A tyrosine stands out on one strand of the target, a CENP-V/GFA domain-containing protein from Alphaproteobacteria. The site around it combines small, mostly nonpolar side chains with loops that carry both charges.

The target's sequence is: MSKAKTRHTGGCGCGAIRYRIDEAPLSSGICHCQTCRKVASAPTLPFVTFPVRTLVYEQGAPRAFASSKGVVRTFCGSCGSPLGYQNDADPGLIDIMTVSLDEPDEYHPTFHVWTSEKVSWDVICDNLPAHPKSRP

The binder, a helical minibinder of 77 residues, starts as: GESREEYYRFFRRVWRRAMRALARAGISEEDYDAEDQTEFYYLRQELSQMRDEREALRAVRRFARRYERRKRRRRRQ

Predicted structure:
Amino acid sequence: MSKAKTRHTGGCGCGAIRYRIDEAPLSSGICHCQTCRKVASAPTLPFVTFPVRTLVYEQGAPRAFASSKGVVRTFCGSCGSPLGYQNDADPGLIDIMTVSLDEPDEYHPTFHVWTSEKVSWDVICDNLPAHPKSRP
Amino acid sequence: GESREEYYRFFRRVWRRAMRALARAGISEEDYDAEDQTEFYYLRQELSQMRDEREALRAVRRFARRYERRKRRRRRQ
Repeated sequence: MSKAKTRHTGGCGCGAIRYRIDEAPLSSGICHCQTCRKVASAPTLPFVTFPVRTLVYEQGAPRAFASSKGVVRTFCGSCGSPLGYQNDADPGLIDIMTVSLDEPDEYHPTFHVWTSEKVSWDVICDNLPAHPKSRP
Repeated sequence: GESREEYYRFFRRVWRRAMRALARAGISEEDYDAEDQTEFYYLRQELSQMRDEREALRAVRRFARRYERRKRRRRRQ
């Protein structure tokens, strides 16, 4: 039985923002919802869920906007990289954009959410659970 | 150390109280401009690392004072 890695680092595309998370991730998934697609300008937005209390910005600070009631999204004010998502329904958690982490290959997604909003040409070819909306 | 469950219960309680305090002060998220939304995120970050409700309420009051100052500045323009 291996000890879970507890130090995770990442940042934005331009280097203005650097963050650290000092706790193992809780889950890893891929979101297909319209808001995620528009925020990322991409067909999907992969994310890794962490406890928010361990998140520290070692360099810079993100900007934020409310994408809907009770939902905040963070991004780099210099380059626009989306970085995080928090929902008041799950206080204490943050979803970090998987590909903003320094070692994204360490965070294999295990499920898809919001496939009811997936673009038709973005074909899912894995056998992972696919949820039409949020995960139960 | 505390369990993750104990932390989540504590932060949920703090967050609920913070939102009630802002609502009583007449501060609503739907009135936030871009700077307010970013400052509100910083409050959320700050609260997420607190272990004491009195400390949390002081942070909420600081945010509310900063919010009212920004609102006054915008009116003078």

All structures here are computed, so every effect on binding is a prediction rather than a measurement. Each candidate is made from the baseline, the best design so far, and its mutations carry forward only if it improves on that baseline.

## Y41Q and Y42R

Is there any binding penalty from Y41Q with Y42R? Yes, a large one is predicted. On the starting binder's second helix, Tyr41 hydrogen-bonds to the target's Tyr57 and rests on its Pro62, Ala64, Val72 and Thr74. Binder Tyr42 meets target Ala61 and the Pro62 backbone. With both rings replaced by flexible polar chains, no reliable complex emerges, and neither mutation can be blamed alone.

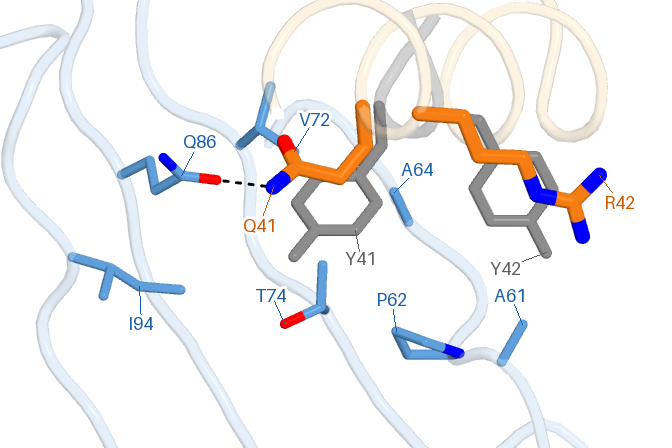
Y41Q and Y42R are shown with old side chains gray, new ones orange, and target residues including Pro62, Ala64 and Val72 blue. In every panel, a dashed line is a polar contact in that particular model; the text counts only contacts that most of the models share.

## M19K and L57M

If M19K and L57M were the only differences from the baseline, would binding remain the same? No, it is predicted to increase. On the binder's first helix, Met19 has no lasting contact, whereas Lys19 forms a salt bridge with target Asp88. Binder position 57, on the third helix, has no steady partner before or after. The new charge pair is a plausible cause, though it is not tested alone. Both mutations enter the baseline.

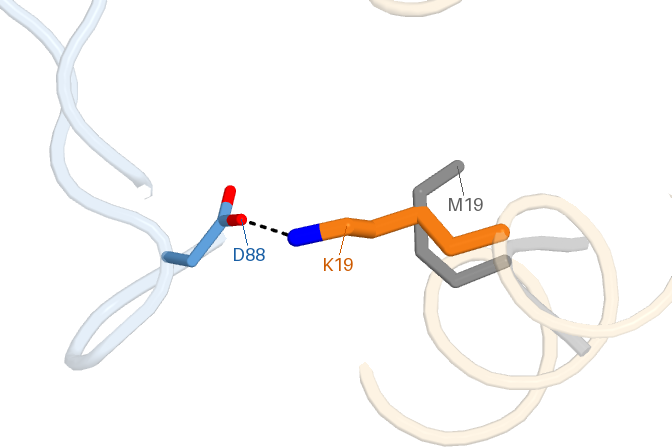
M19K is shown beside the target's Asp88.

## A34G and R51F

Is the candidate with A34G and R51F predicted to be the better binder? No, it is predicted to be far worse. Binder position 34 only grazes target Arg63 and Ala64 either way. Binder Phe51 removes a positive charge near target Arg53 but finds no partner. These contacts explain little, although glycine may destabilize the second helix.

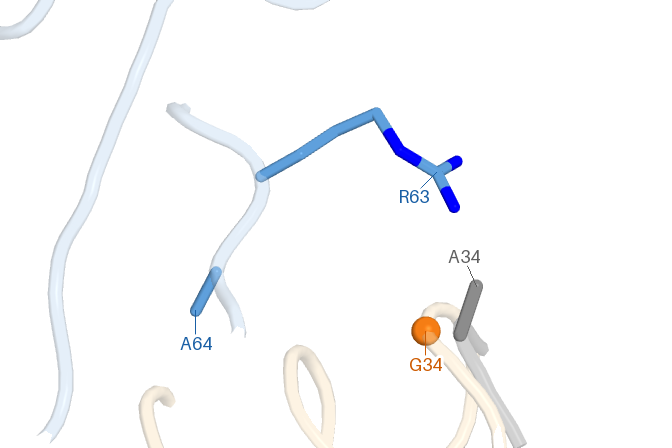
A34G is shown near the target's Arg63 and Ala64.

## F11H and Y41W

Do F11H and Y41W carry a binding penalty? Yes, the modeled penalty is heavy. Binder His11 keeps phenylalanine's contact with target Pro91 and bonds to its backbone, but leaves target Gly92. Binder Trp41 covers the tyrosine's patch, with a hydrogen bond to target Gln86 instead of Tyr57. Either exchange could contribute.

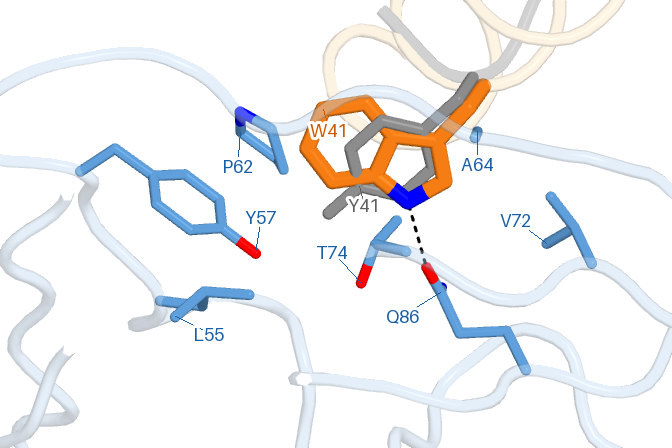
Y41W is shown among the target's Tyr57, Ala64, Val72 and Gln86.

## Q37K and R44M

Would binding hold steady with only Q37K and R44M? No, it is expected to fall sharply. Binder Lys37 still lies against target Phe65 but lacks glutamine's hydrogen bond to the Ala66 backbone. Binder Met44 touches target Val52 and Gln86, giving up arginine's bond to Gln86 and salt bridge to Asp88. Nonpolar contact seems a poor substitute for these polar links.

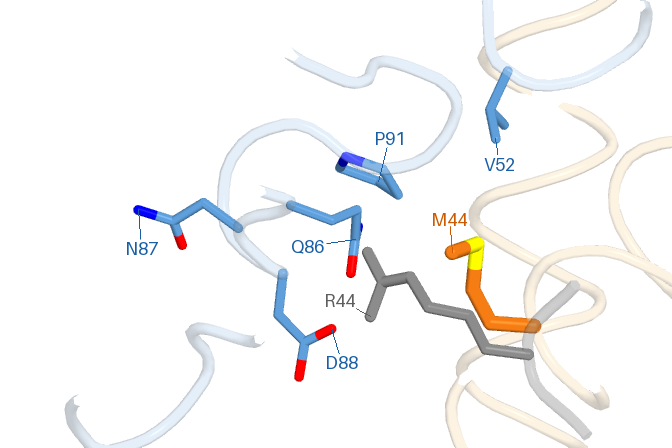
R44M is shown with the target's Val52, Gln86 and Asp88.

## Q45L

Is the Q45L candidate predicted to bind better? No, it is predicted to be comparable, and the baseline stays. Binder Gln45 hydrogen-bonds to the backbone of target Leu55, while leucine nestles against target Leu55 and Tyr57. Hydrophobic contact may repay the lost bond. Binder Arg44 also loses its hydrogen bond to target Gln86, without evident cost.

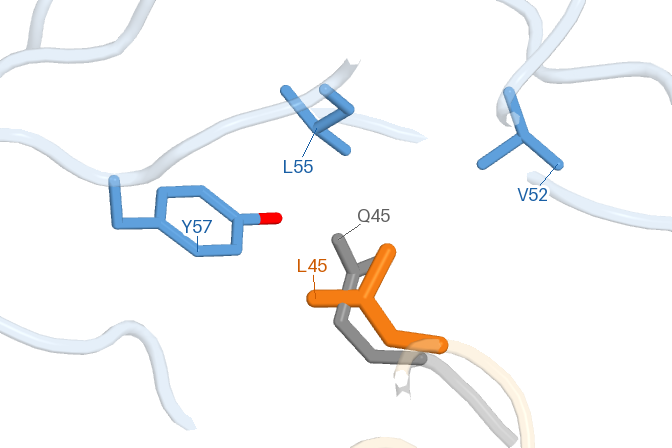
Q45L is shown beside the target's Val52, Leu55 and Tyr57.

## Q37N and Q49E

Is there a cost to binding from Q37N with Q49E? Yes, a steep one is predicted. The binder's Gln37 and Gln49 bond to the target backbone at Ala66 and Leu55, respectively. The candidate cannot be placed with confidence, so its contacts are unknown. Asparagine may be too short, and glutamate lacks an amide to donate a hydrogen bond.

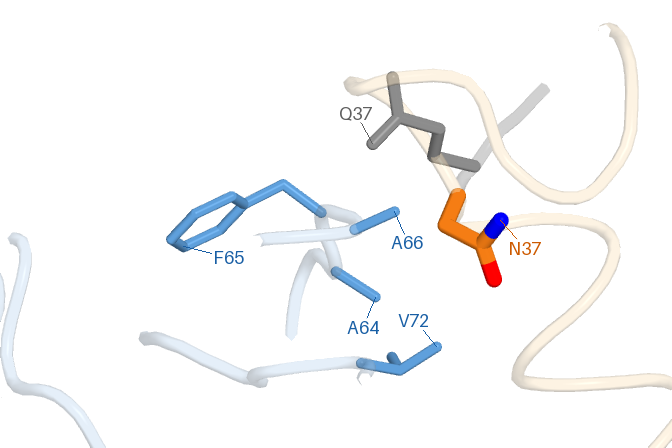
Q37N is shown near the target's Ala64, Phe65 and Ala66.

## Q37I and Y41R

If only Q37I and Y41R were introduced, would binding stay level? No, computed binding drops greatly, and no dependable arrangement is found. Isoleucine cannot reproduce binder Gln37's bond to target Ala66, and arginine would bring a charge to the largely nonpolar patch under binder Tyr41. Both changes may hurt.

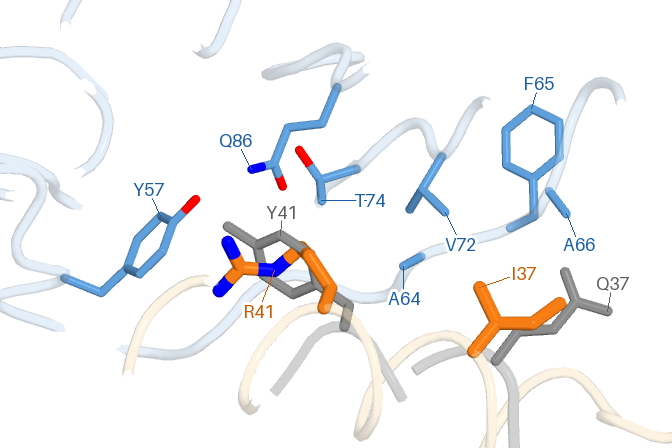
Y41R and Q37I are shown with the target's Tyr57, Phe65, Ala66 and Val72.

## Y42F and S48T

Is the candidate with Y42F and S48T expected to be the stronger binder? No, it is expected to be weaker. Binder Phe42 touches target Tyr57, Ala61 and Pro62 but has no hydroxyl for the Pro62 backbone. Binder Thr48 settles against target Val52, which serine only brushes. Binder Gln49 also loses its bond to target Leu55, so lost hydrogen bonds may outweigh the added packing.

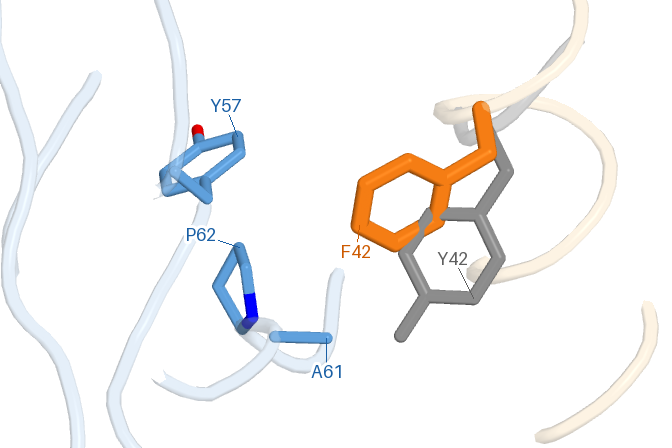
Y42F is shown against the target's Tyr57, Ala61 and Pro62.

## Y7H and Q45L

Does binding suffer from Y7H with Q45L? Yes, a penalty is predicted. Binder Leu45 again trades a backbone bond for contact with target Leu55 and Tyr57. Since that mutation is neutral alone, suspicion falls on Y7H or the combination. Binder His7 leans on target Arg53 just as tyrosine does, so the contacts offer no clear reason.

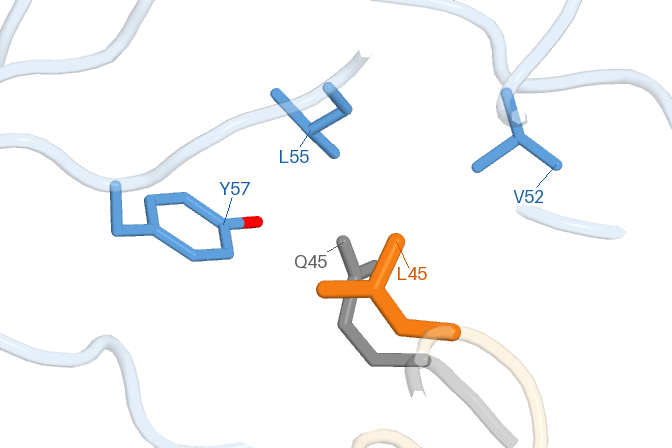
Q45L is shown with the target's Val52, Leu55 and Tyr57.

## R44E and Q49E

Would binding be unchanged with just R44E and Q49E? No, it is predicted to decrease greatly, and the modeled placement is unreliable. Binder Arg44 pairs with target Asp88, so glutamate there would probably turn attraction into repulsion. Binder Gln49's bond to the target's Leu55 backbone is also at risk.

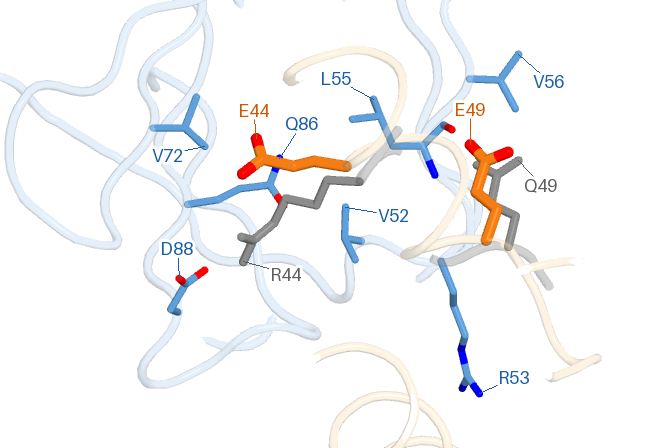
R44E and Q49E are laid onto the baseline's pose, near the target's Arg53, Leu55, Gln86 and Asp88.

## F11H

Is F11H alone predicted to give the better binder? No, it is predicted to be worse. Like phenylalanine, binder His11 lies over target Pro91 and Gly92, and it adds a bond to the Pro91 backbone. This loop may prefer a nonpolar ring, with the new bond failing to repay the cost of taking histidine out of water.

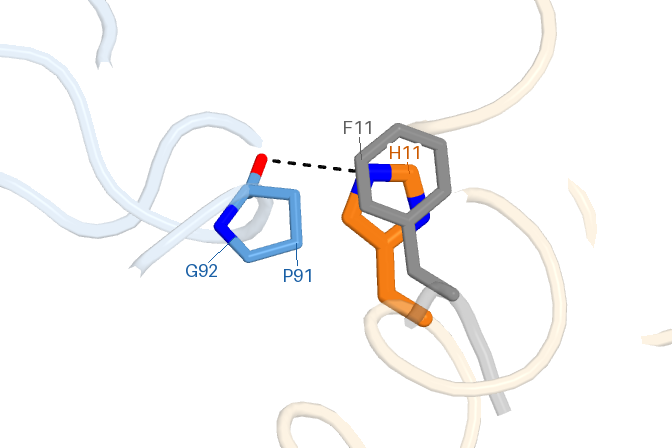
F11H is shown over the target's Pro91 and Gly92.

## Y41F

Is there any binding penalty from Y41F? Yes, the predicted penalty is large. Binder Phe41 keeps the tyrosine's packing partners and adds target Pro62 and Gln86, but cannot hydrogen-bond to target Tyr57. Only a hydroxyl has been removed, which suggests that this bond matters greatly. That reading also fits the candidates with glutamine, tryptophan or arginine here.

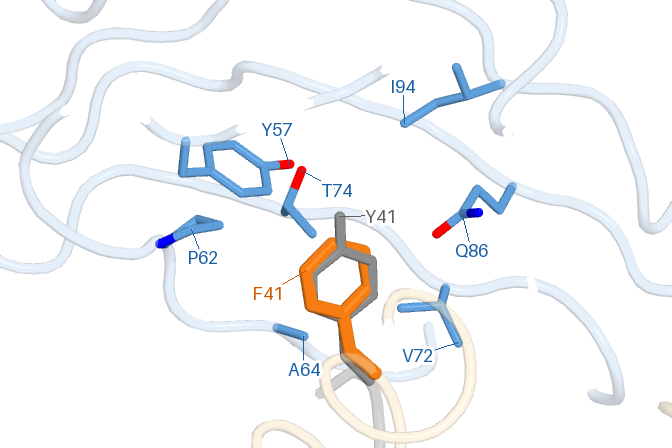
Y41F is shown among the target's Tyr57, Ala64, Val72 and Thr74.

## R4N and R12S

If R4N and R12S were the only differences, would binding remain the same? Yes, it is predicted to stay about level, so neither is kept. Binder Asn4 gives up arginine's salt bridge to target Glu23 but replaces a repulsion from target Arg53 with a hydrogen bond. Binder Ser12 loses the bond to target Ala89 and scarcely reaches Pro91. Binder Glu2 gains a salt bridge to target Arg53, so gains may offset losses.

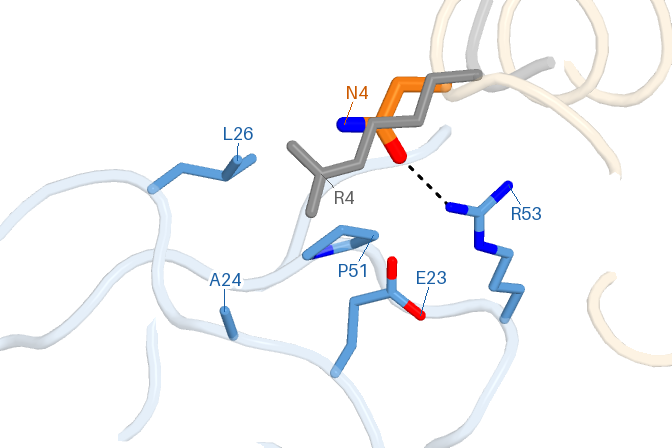
R4N is shown near the target's Glu23, Ala24 and Arg53.

## Q49E

Is Q49E alone expected to improve binding? No, it is expected to weaken it. Binder Gln49 bonds to the backbone of target Leu55, while glutamate only skims target Arg53 and Leu55. The position appears to need a hydrogen-bond donor more than a negative charge, despite the arginine nearby.

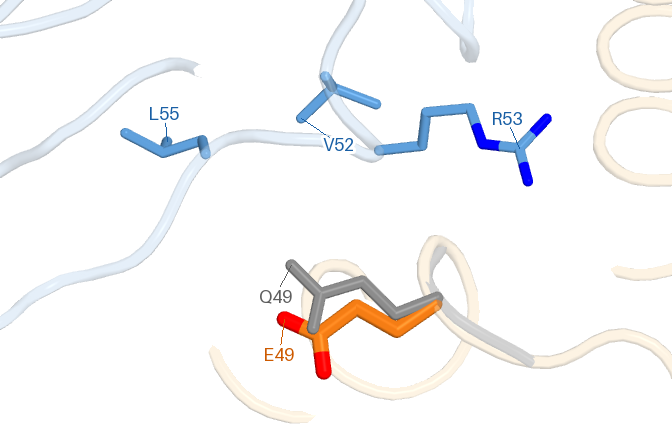
Q49E is shown beside the target's Val52, Arg53 and Leu55.

## Y8L

Does Y8L bring a binding penalty? None is predicted; it is a bonus, and the mutation joins the baseline. Binder Leu8 sits against target Gly92 and Leu93 as tyrosine does, and binder Glu2 gains a backbone hydrogen bond to target Arg53. A smaller hydrophobic side chain may fit more comfortably, but the contacts do not settle the reason.

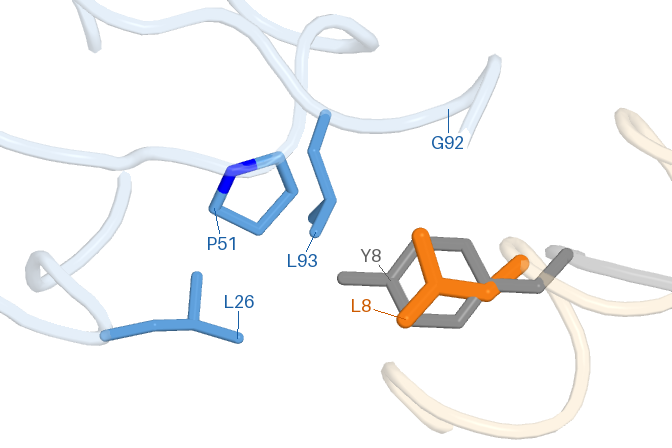
Y8L is shown with the target's Leu26, Pro51, Gly92 and Leu93.

## R44V

With R44V as the sole change, would binding stay the same? No, a large decrease is predicted. Binder Arg44 hydrogen-bonds to target Gln86 and pairs with Asp88, whereas valine hardly reaches Gln86. Together with the methionine and glutamate candidates, this suggests a need for both length and positive charge.

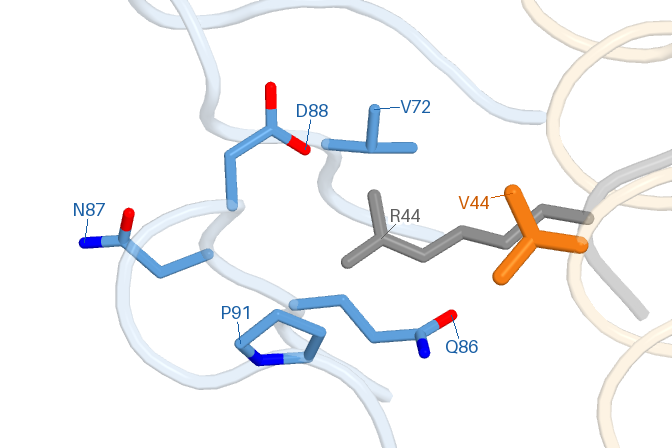
R44V is shown near the target's Val72, Gln86 and Asp88.

## What does this target want from a binder?

The best design carries Y8L, M19K and L57M, and is predicted to bind far better than the start. Its sequence is: GESREEYLRFFRRVWRRAKRALARAGISEEDYDAEDQTEFYYLRQELSQMRDEREAMRAVRRFARRYERRKRRRRRQ

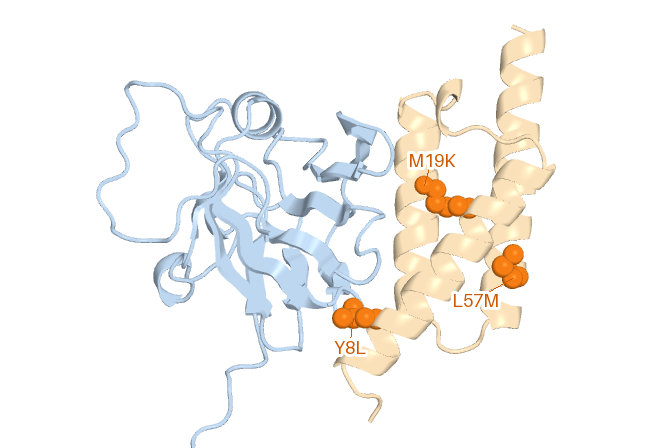
The final complex is shown with the target pale blue, the binder pale orange, and the Y8L, M19K and L57M side chains as orange spheres.

The predictions favor an interface carried by the binder's second helix. Its Tyr41 supplies a ring for the target's Ala64, Val72 and Thr74 and a hydroxyl for target Tyr57, while its long, positive Arg44 reaches target Asp88. Binder Gln49 offers an amide to the target backbone. Binder Gln37 and Tyr42 also bond to that backbone, though their importance is inferred only from paired mutations.

On the binder's first helix, the predictions favor nonpolar Leu8 and Phe11 against the target's stretch from Pro91 to Leu93, and probably lysine at position 19 near target Asp88. Binder position 45 accepts leucine, and positions 4 and 12 together accept smaller polar residues. They disfavor replacing binder Tyr41 even with another aromatic, removing the positive charge at 44, or placing histidine at 11 or glutamate at 49.